The target is an anti-sigma factor antagonist from Desulfatirhabdium butyrativorans, possibly a single domain of that protein. Its binding site is largely helical.

Target sequence: MDILTETAAERTIGRLKGRMDTLTTKTFDQWFANQMEQSRTRLILDMSELVYISSSGLRSLLAAAKQIKAAGGTLVLCGLTGVVRQVFQLSGFFTIFQVVDDLDKALQATG

Starting design, an 80-residue minibinder: DVLSESEVKIIISKMRQAEEKVKKKVDPDDKKAKKKLKKFEKALKKLEKNDGKDDDEFWDLLDDVLDALVELIEFLEENQ

Here is the predicted structure of the unmutated complex.
């Protein structure tokens, strides 16, 4: 799993690539801890190149969302597609996370 | 615990709704689809019994439920 970090107008974008499962979720946890260490609390996760997510990945995303909310920030997910989008629809996580269609909408939601 | 009690209830409710929808798509004469449906239903019963009482176990059981459900849905889509 790879995460490409970009900054756009005081927002930090993490572009997730590959699989987010029990073996690779720590990559996200470390990335997120680094963002919090740098006081980056306006986060966008672009998931358009993420092809799989397990419950361990969902758990880490939810933990991150709650930590950001506690810090007075925002975490927005965007670009969900394929089986990842299906998992969110089936699990009800669209009602738990702030999810928008694409990066442009995510930039509006964090501005 | 990462999940709140209300979030646990949301997840369980959605899994029951998904079960209702996929059951309608399973041909009763398709033994492979029935086996996958049974696997999903068995996993969902375990998740409901836990009901968020043990957070680590709930997430492990949820993984089982989602894996079984996605596997069943993909099987049905490929064989329609």

The site offers hydrophobic side chains (L58, L62, V83, V87, L90, F93, I96), polar groups such as S55 and S91, and the positive charges of R59 and K66. The binder meets it with its N-terminal loop and helices 1 and 3, and serves as our first lead. All structures and binding effects here are computed, and however plausible, none has been measured.

We begin with D to N at binder position 63, in helix 3, where the aspartate hydrogen bonds to the target's S55. The computed result is weaker binding. Asparagine keeps those hydrogen bonds, but the salt bridge from binder D55 to target R59 disappears. Negative charge may matter on this face of the binder. The starting design remains the current lead.

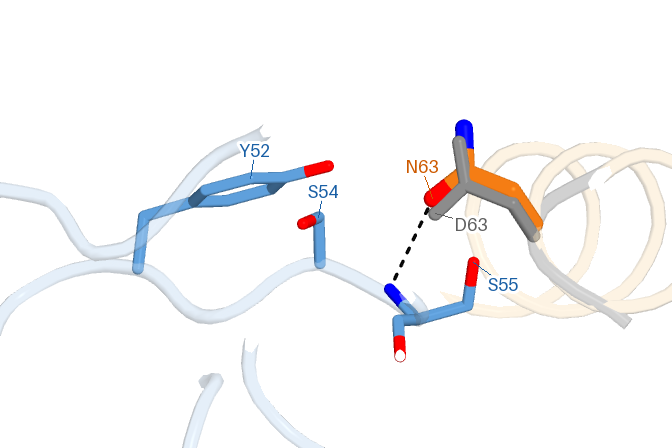
D to N at position 63 near target Y52, S54 and S55, with the old side chain gray, the new one orange and target residues blue. In every panel, a dashed line is a polar contact in that particular model; only those that persist from model to model count as bonds in the text.

Next comes D to S at position 1, a loop residue with no steady target contact. So edited, the binder is predicted to bind about as strongly. Serine also stays clear of the target, which probably explains the indifference. The mutation is not kept.

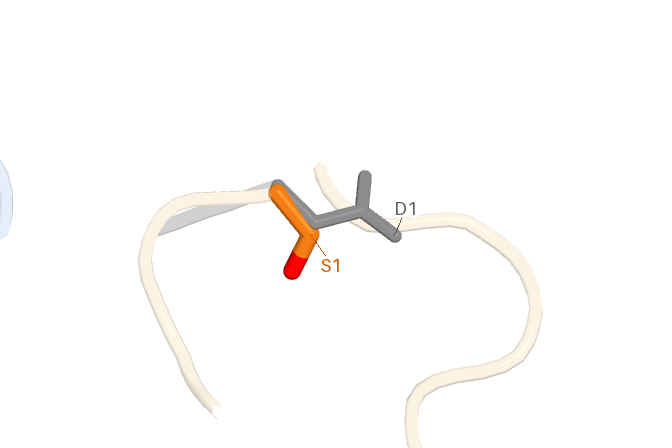
D to S at position 1, with no target residue close enough to draw.

In the same loop, L3 rests against the target's L62. After L to I at position 3, the modelled binder holds on more tightly than the current lead does. Isoleucine keeps that contact, and binder E7 now reaches target L62 too. Branching nearer the backbone may seat the loop better. This variant becomes the current lead.

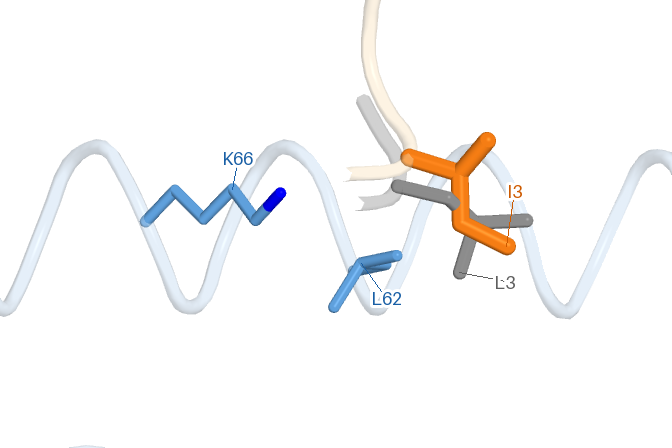
L to I at position 3, beside target L62 and K66.

Now take S to T at position 4 with I to V at position 11. S4 grazes target K66, while I11, in helix 1, lies against target F93 and I96. Judged against the current lead, the pair confers essentially no change in predicted binding. Threonine behaves like serine, and valine keeps F93 but loses I96. A slightly smaller branched residue seems tolerable, though neither mutation is kept.

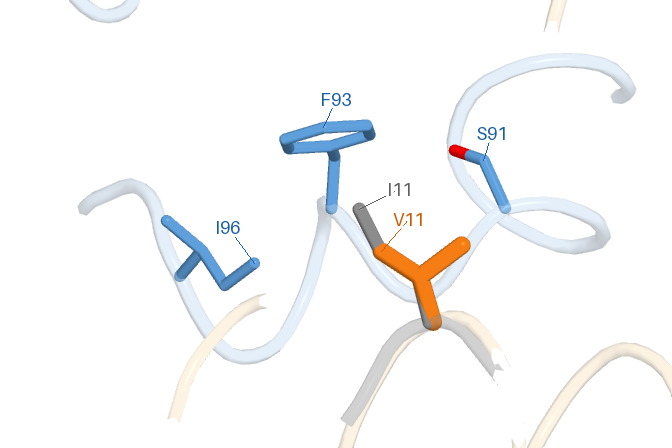
I to V at position 11, with target S91, F93 and I96.

Another variant combines I to M at position 11 with L to Y at position 62. Both original residues touch target F93, with binder I11 also meeting I96 and binder L62 meeting S55. The calculation gives much weaker binding. Methionine retains only I96, tyrosine trades S55 for a hydrogen bond to the target's S91 backbone, and the binder shifts, losing loop contacts. Crowding around F93 is plausible, but we cannot blame either mutation alone. The lead stands.

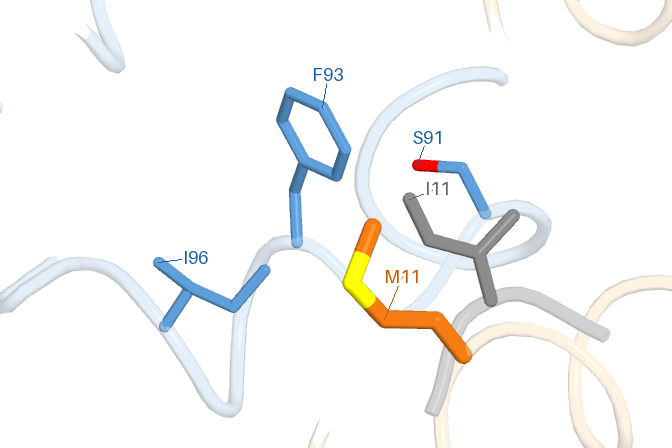
I to M at position 11, with target S91, F93 and I96.

K14, in helix 1, lies along the target's S91 and G92. With K to A at position 14, the binder is expected to bind far less strongly. Alanine touches target G92 and I96 in a shifted pose, and binder V2 leaves target R59, L62 and A63. The long side chain may act as a spacer that sets the binder's position, so we retain lysine.

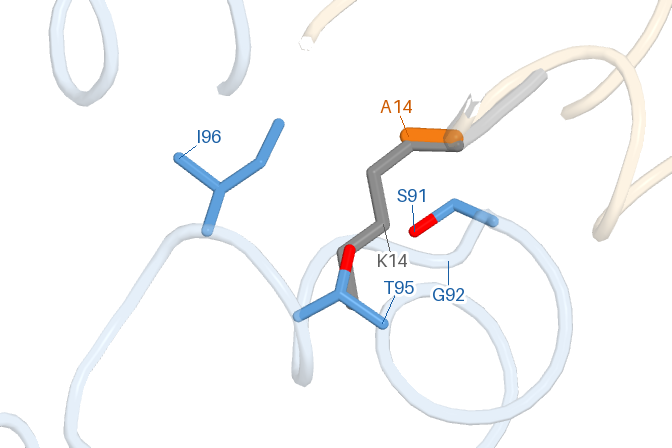
K to A at position 14, with target S91, G92, T95 and I96 and the old binder overlaid on the new pose.

Consider K to Q at position 14 with L to M at position 69, where leucine in helix 3 meets target L90. This variant is predicted to hold on about as tightly as the current lead. Glutamine still touches target G92, methionine covers L90, and binder E77 gains a hydrogen bond to target Q86. Length may matter more than charge at position 14, although the accompanying changes could mask a cost. The lead is unchanged.

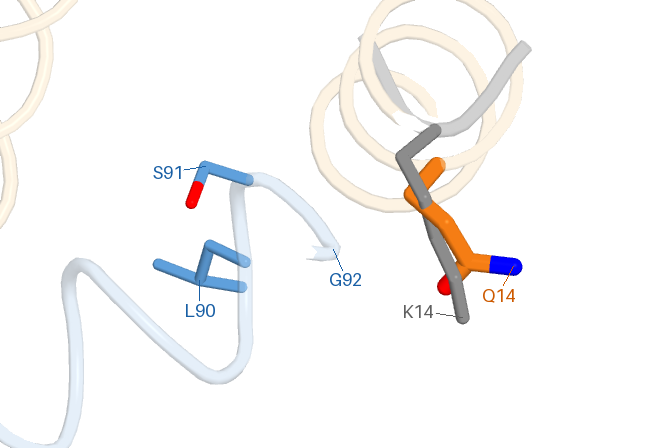
K to Q at position 14, near target L90, S91 and G92.

We turn to I to W at position 11 with D to Y at position 55. The isoleucine contacts target F93 and I96, and the aspartate forms a salt bridge with target R59. Against the current lead, the pair confers greatly diminished binding in the model. Tryptophan reaches target L62 and F93, tyrosine finds no steady partner, and the pose moves, displacing binder V2. Added bulk, lost charge or both could be responsible. Neither is carried forward.

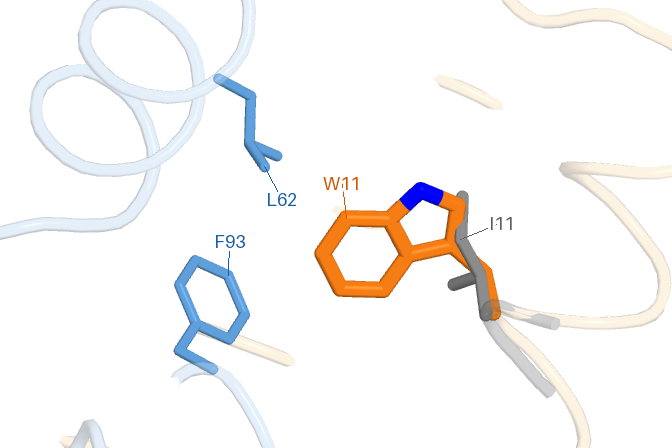
I to W at position 11, with target L62 and F93 and the old binder overlaid on the new pose.

The next variant has D to E at position 63 and V to L at position 70, replacing residues that contact target S55 and V83, respectively. Here the computed binding is tighter. Glutamate preserves the charge and the S55 hydrogen bonds, while leucine meets target Q86 and L90 in place of V83. Binder I10 also gains contact with target G92. Longer side chains may span the interface better, though their contributions cannot be separated. Both join I3 in the current lead.

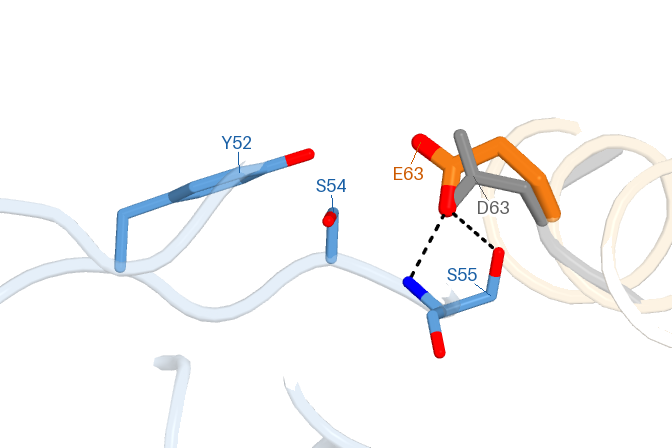
D to E at position 63, near target Y52, S54 and S55.

On this background we revisit K to A at position 14, where lysine still lies along target S91 and G92. The edited binder is predicted to bind less strongly. Alanine again meets target G92 and I96, and the same shift costs binder V2 its contacts, supporting the spacer interpretation. Lysine stays.

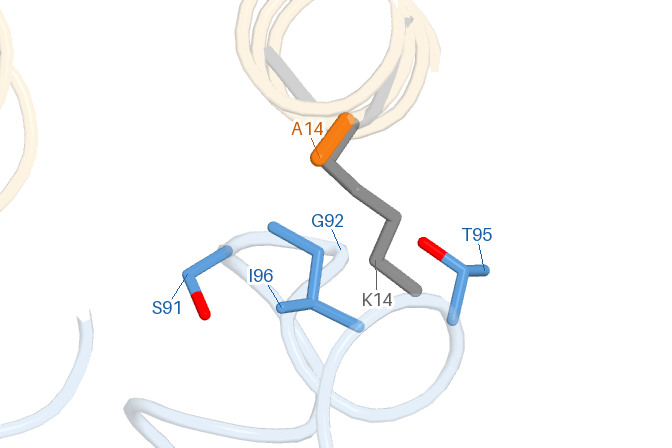
K to A at position 14, with target S91, G92, T95 and I96 and the old binder superimposed on the new pose.

Binder L69 sits against target L90. After L to H at position 69, the modelled binder holds on more loosely than the current lead. Histidine still touches L90, but neighboring binder L70 loses target Q86 and L90. A polar ring probably suits this hydrophobic spot less well than leucine or methionine. We keep leucine.

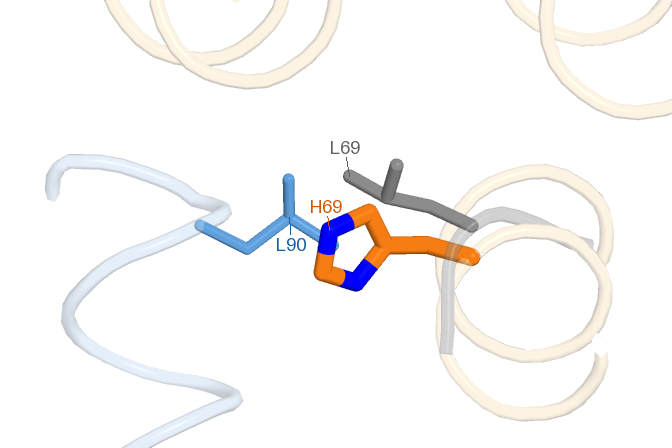
L to H at position 69, beside target L90.

Now K to A at position 14 is paired with E to N at position 63, replacing the residues that meet target S91 and G92 and hydrogen bond to target S55. Relative to the current lead, predicted binding is greatly diminished. The pose shifts, and asparagine only brushes target S55 and R59. The drop exceeds that for alanine alone, suggesting that the acid at 63 contributes in its own right. The lead stands.

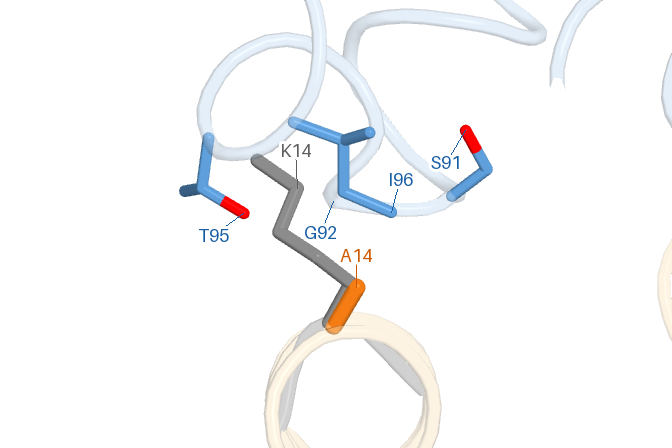
K to A at position 14, with target S91, G92, T95 and I96 and the old binder aligned to the new pose.

K to A at position 14 also appears with M to L at position 15, where both original residues touch target S91. The computation yields weaker binding. Leucine makes only glancing contact with S91, and binder V2 is again displaced. This resembles the effect of alanine alone, so the leucine need not be at fault. The pair is set aside.

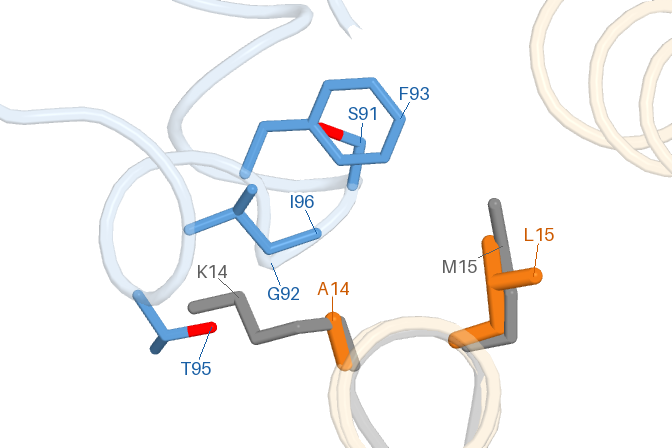
K to A at position 14 and M to L at position 15, with target S91, G92, F93, T95 and I96 and the old binder overlaid on the new pose.

Take G to F at position 52, in a loop, with V to T at position 65, in helix 3. Neither original residue steadily contacts the target. With both mutations, the binder is expected to bind less strongly. The new residues make no steady contact either, although binder M15 loses target S91. The contacts offer little explanation, and the binder's own fold may be disturbed. Neither is kept.

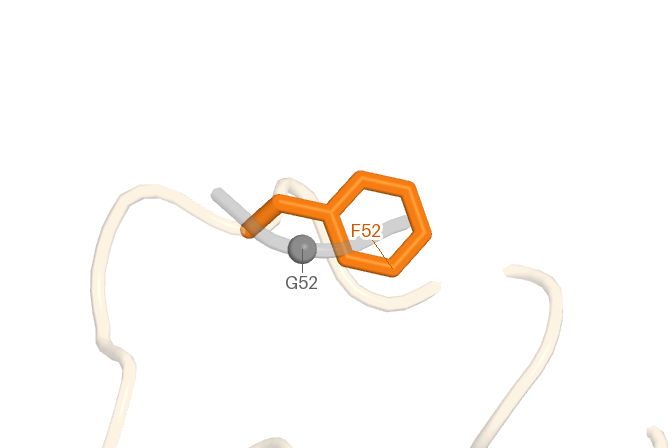
G to F at position 52, with no target residue within drawing range.

K25, in helix 1, has no steady partner on the target. After K to P at position 25, the binder is modelled as holding on about as tightly as the current lead. Proline makes no contact either. It usually disrupts helices, but no cost shows here. The lead is unchanged.

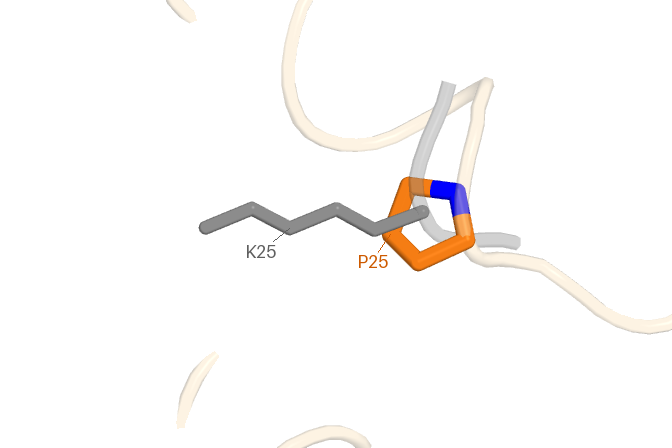
K to P at position 25, with no target residue near enough to show.

Binder D67, in helix 3, only skims target Y52 in the current lead. Judged against that lead, D to V at position 67 confers about the same predicted binding. Valine has no steady contact, suggesting that the aspartate contributes little here. The mutation is not adopted.

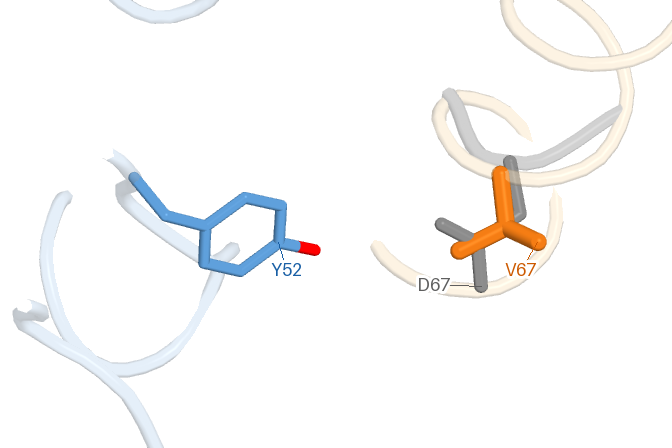
D to V at position 67, near target Y52.

Consider D to S at position 1, which has no steady contact, with M to L at position 15, which touches target S91. Computed binding is essentially unaltered. Serine remains free and leucine keeps the S91 contact, so either hydrophobic residue appears to serve at 15. The lead stays as it is.

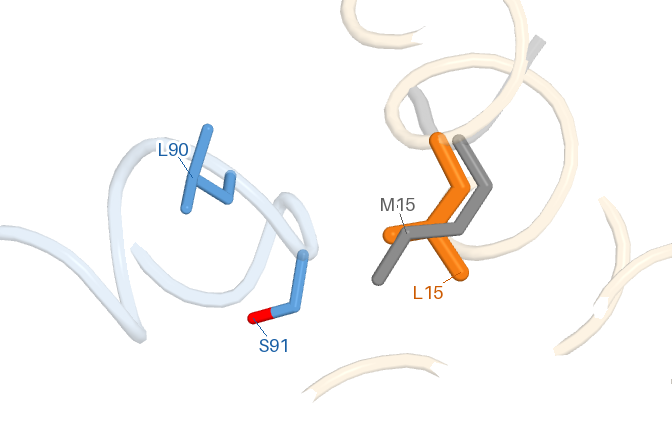
M to L at position 15, with target L90 and S91.

The best design overall carries L to I at position 3, D to E at position 63 and V to L at position 70. It is predicted to bind far better than the start, with a confidently modelled interface.

Final sequence: DVISESEVKIIISKMRQAEEKVKKKVDPDDKKAKKKLKKFEKALKKLEKNDGKDDDEFWDLLEDVLDALLELIEFLEENQ

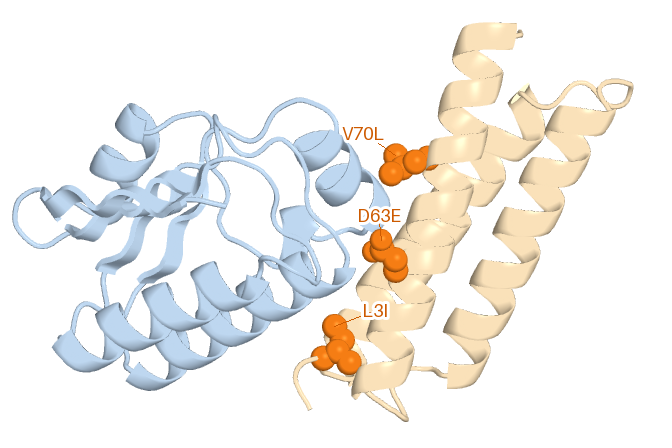
The final complex, with the target pale blue, the binder pale orange and side chains that differ from the start shown as orange spheres.

For this target, the predictions favor hydrophobic coverage bordered by acids. Binder W59, never varied, lies against target S55, L58, R59, L62 and F93. Binder L69, L70 and I73 cover target L90, while I11 meets F93 and I96, where a compact branched side chain appears suitable. Isoleucine is preferred at binder position 3, in the loop whose V2 rests on target R59, L62 and A63. Among the acids, binder E7 pairs with target K66, binder D55 and D56 pair with target R59, and binder E63 hydrogen bonds to target S55. Position 14 calls for a long side chain beside target G92.

The predictions disfavor alanine at binder position 14, asparagine at 63 and histidine at 69. On the evidence of paired mutations only, they also argue for caution with methionine or tryptophan at 11, tyrosine at 55 or 62, and changes at 52 and 65, even though those two make no steady contact with the target.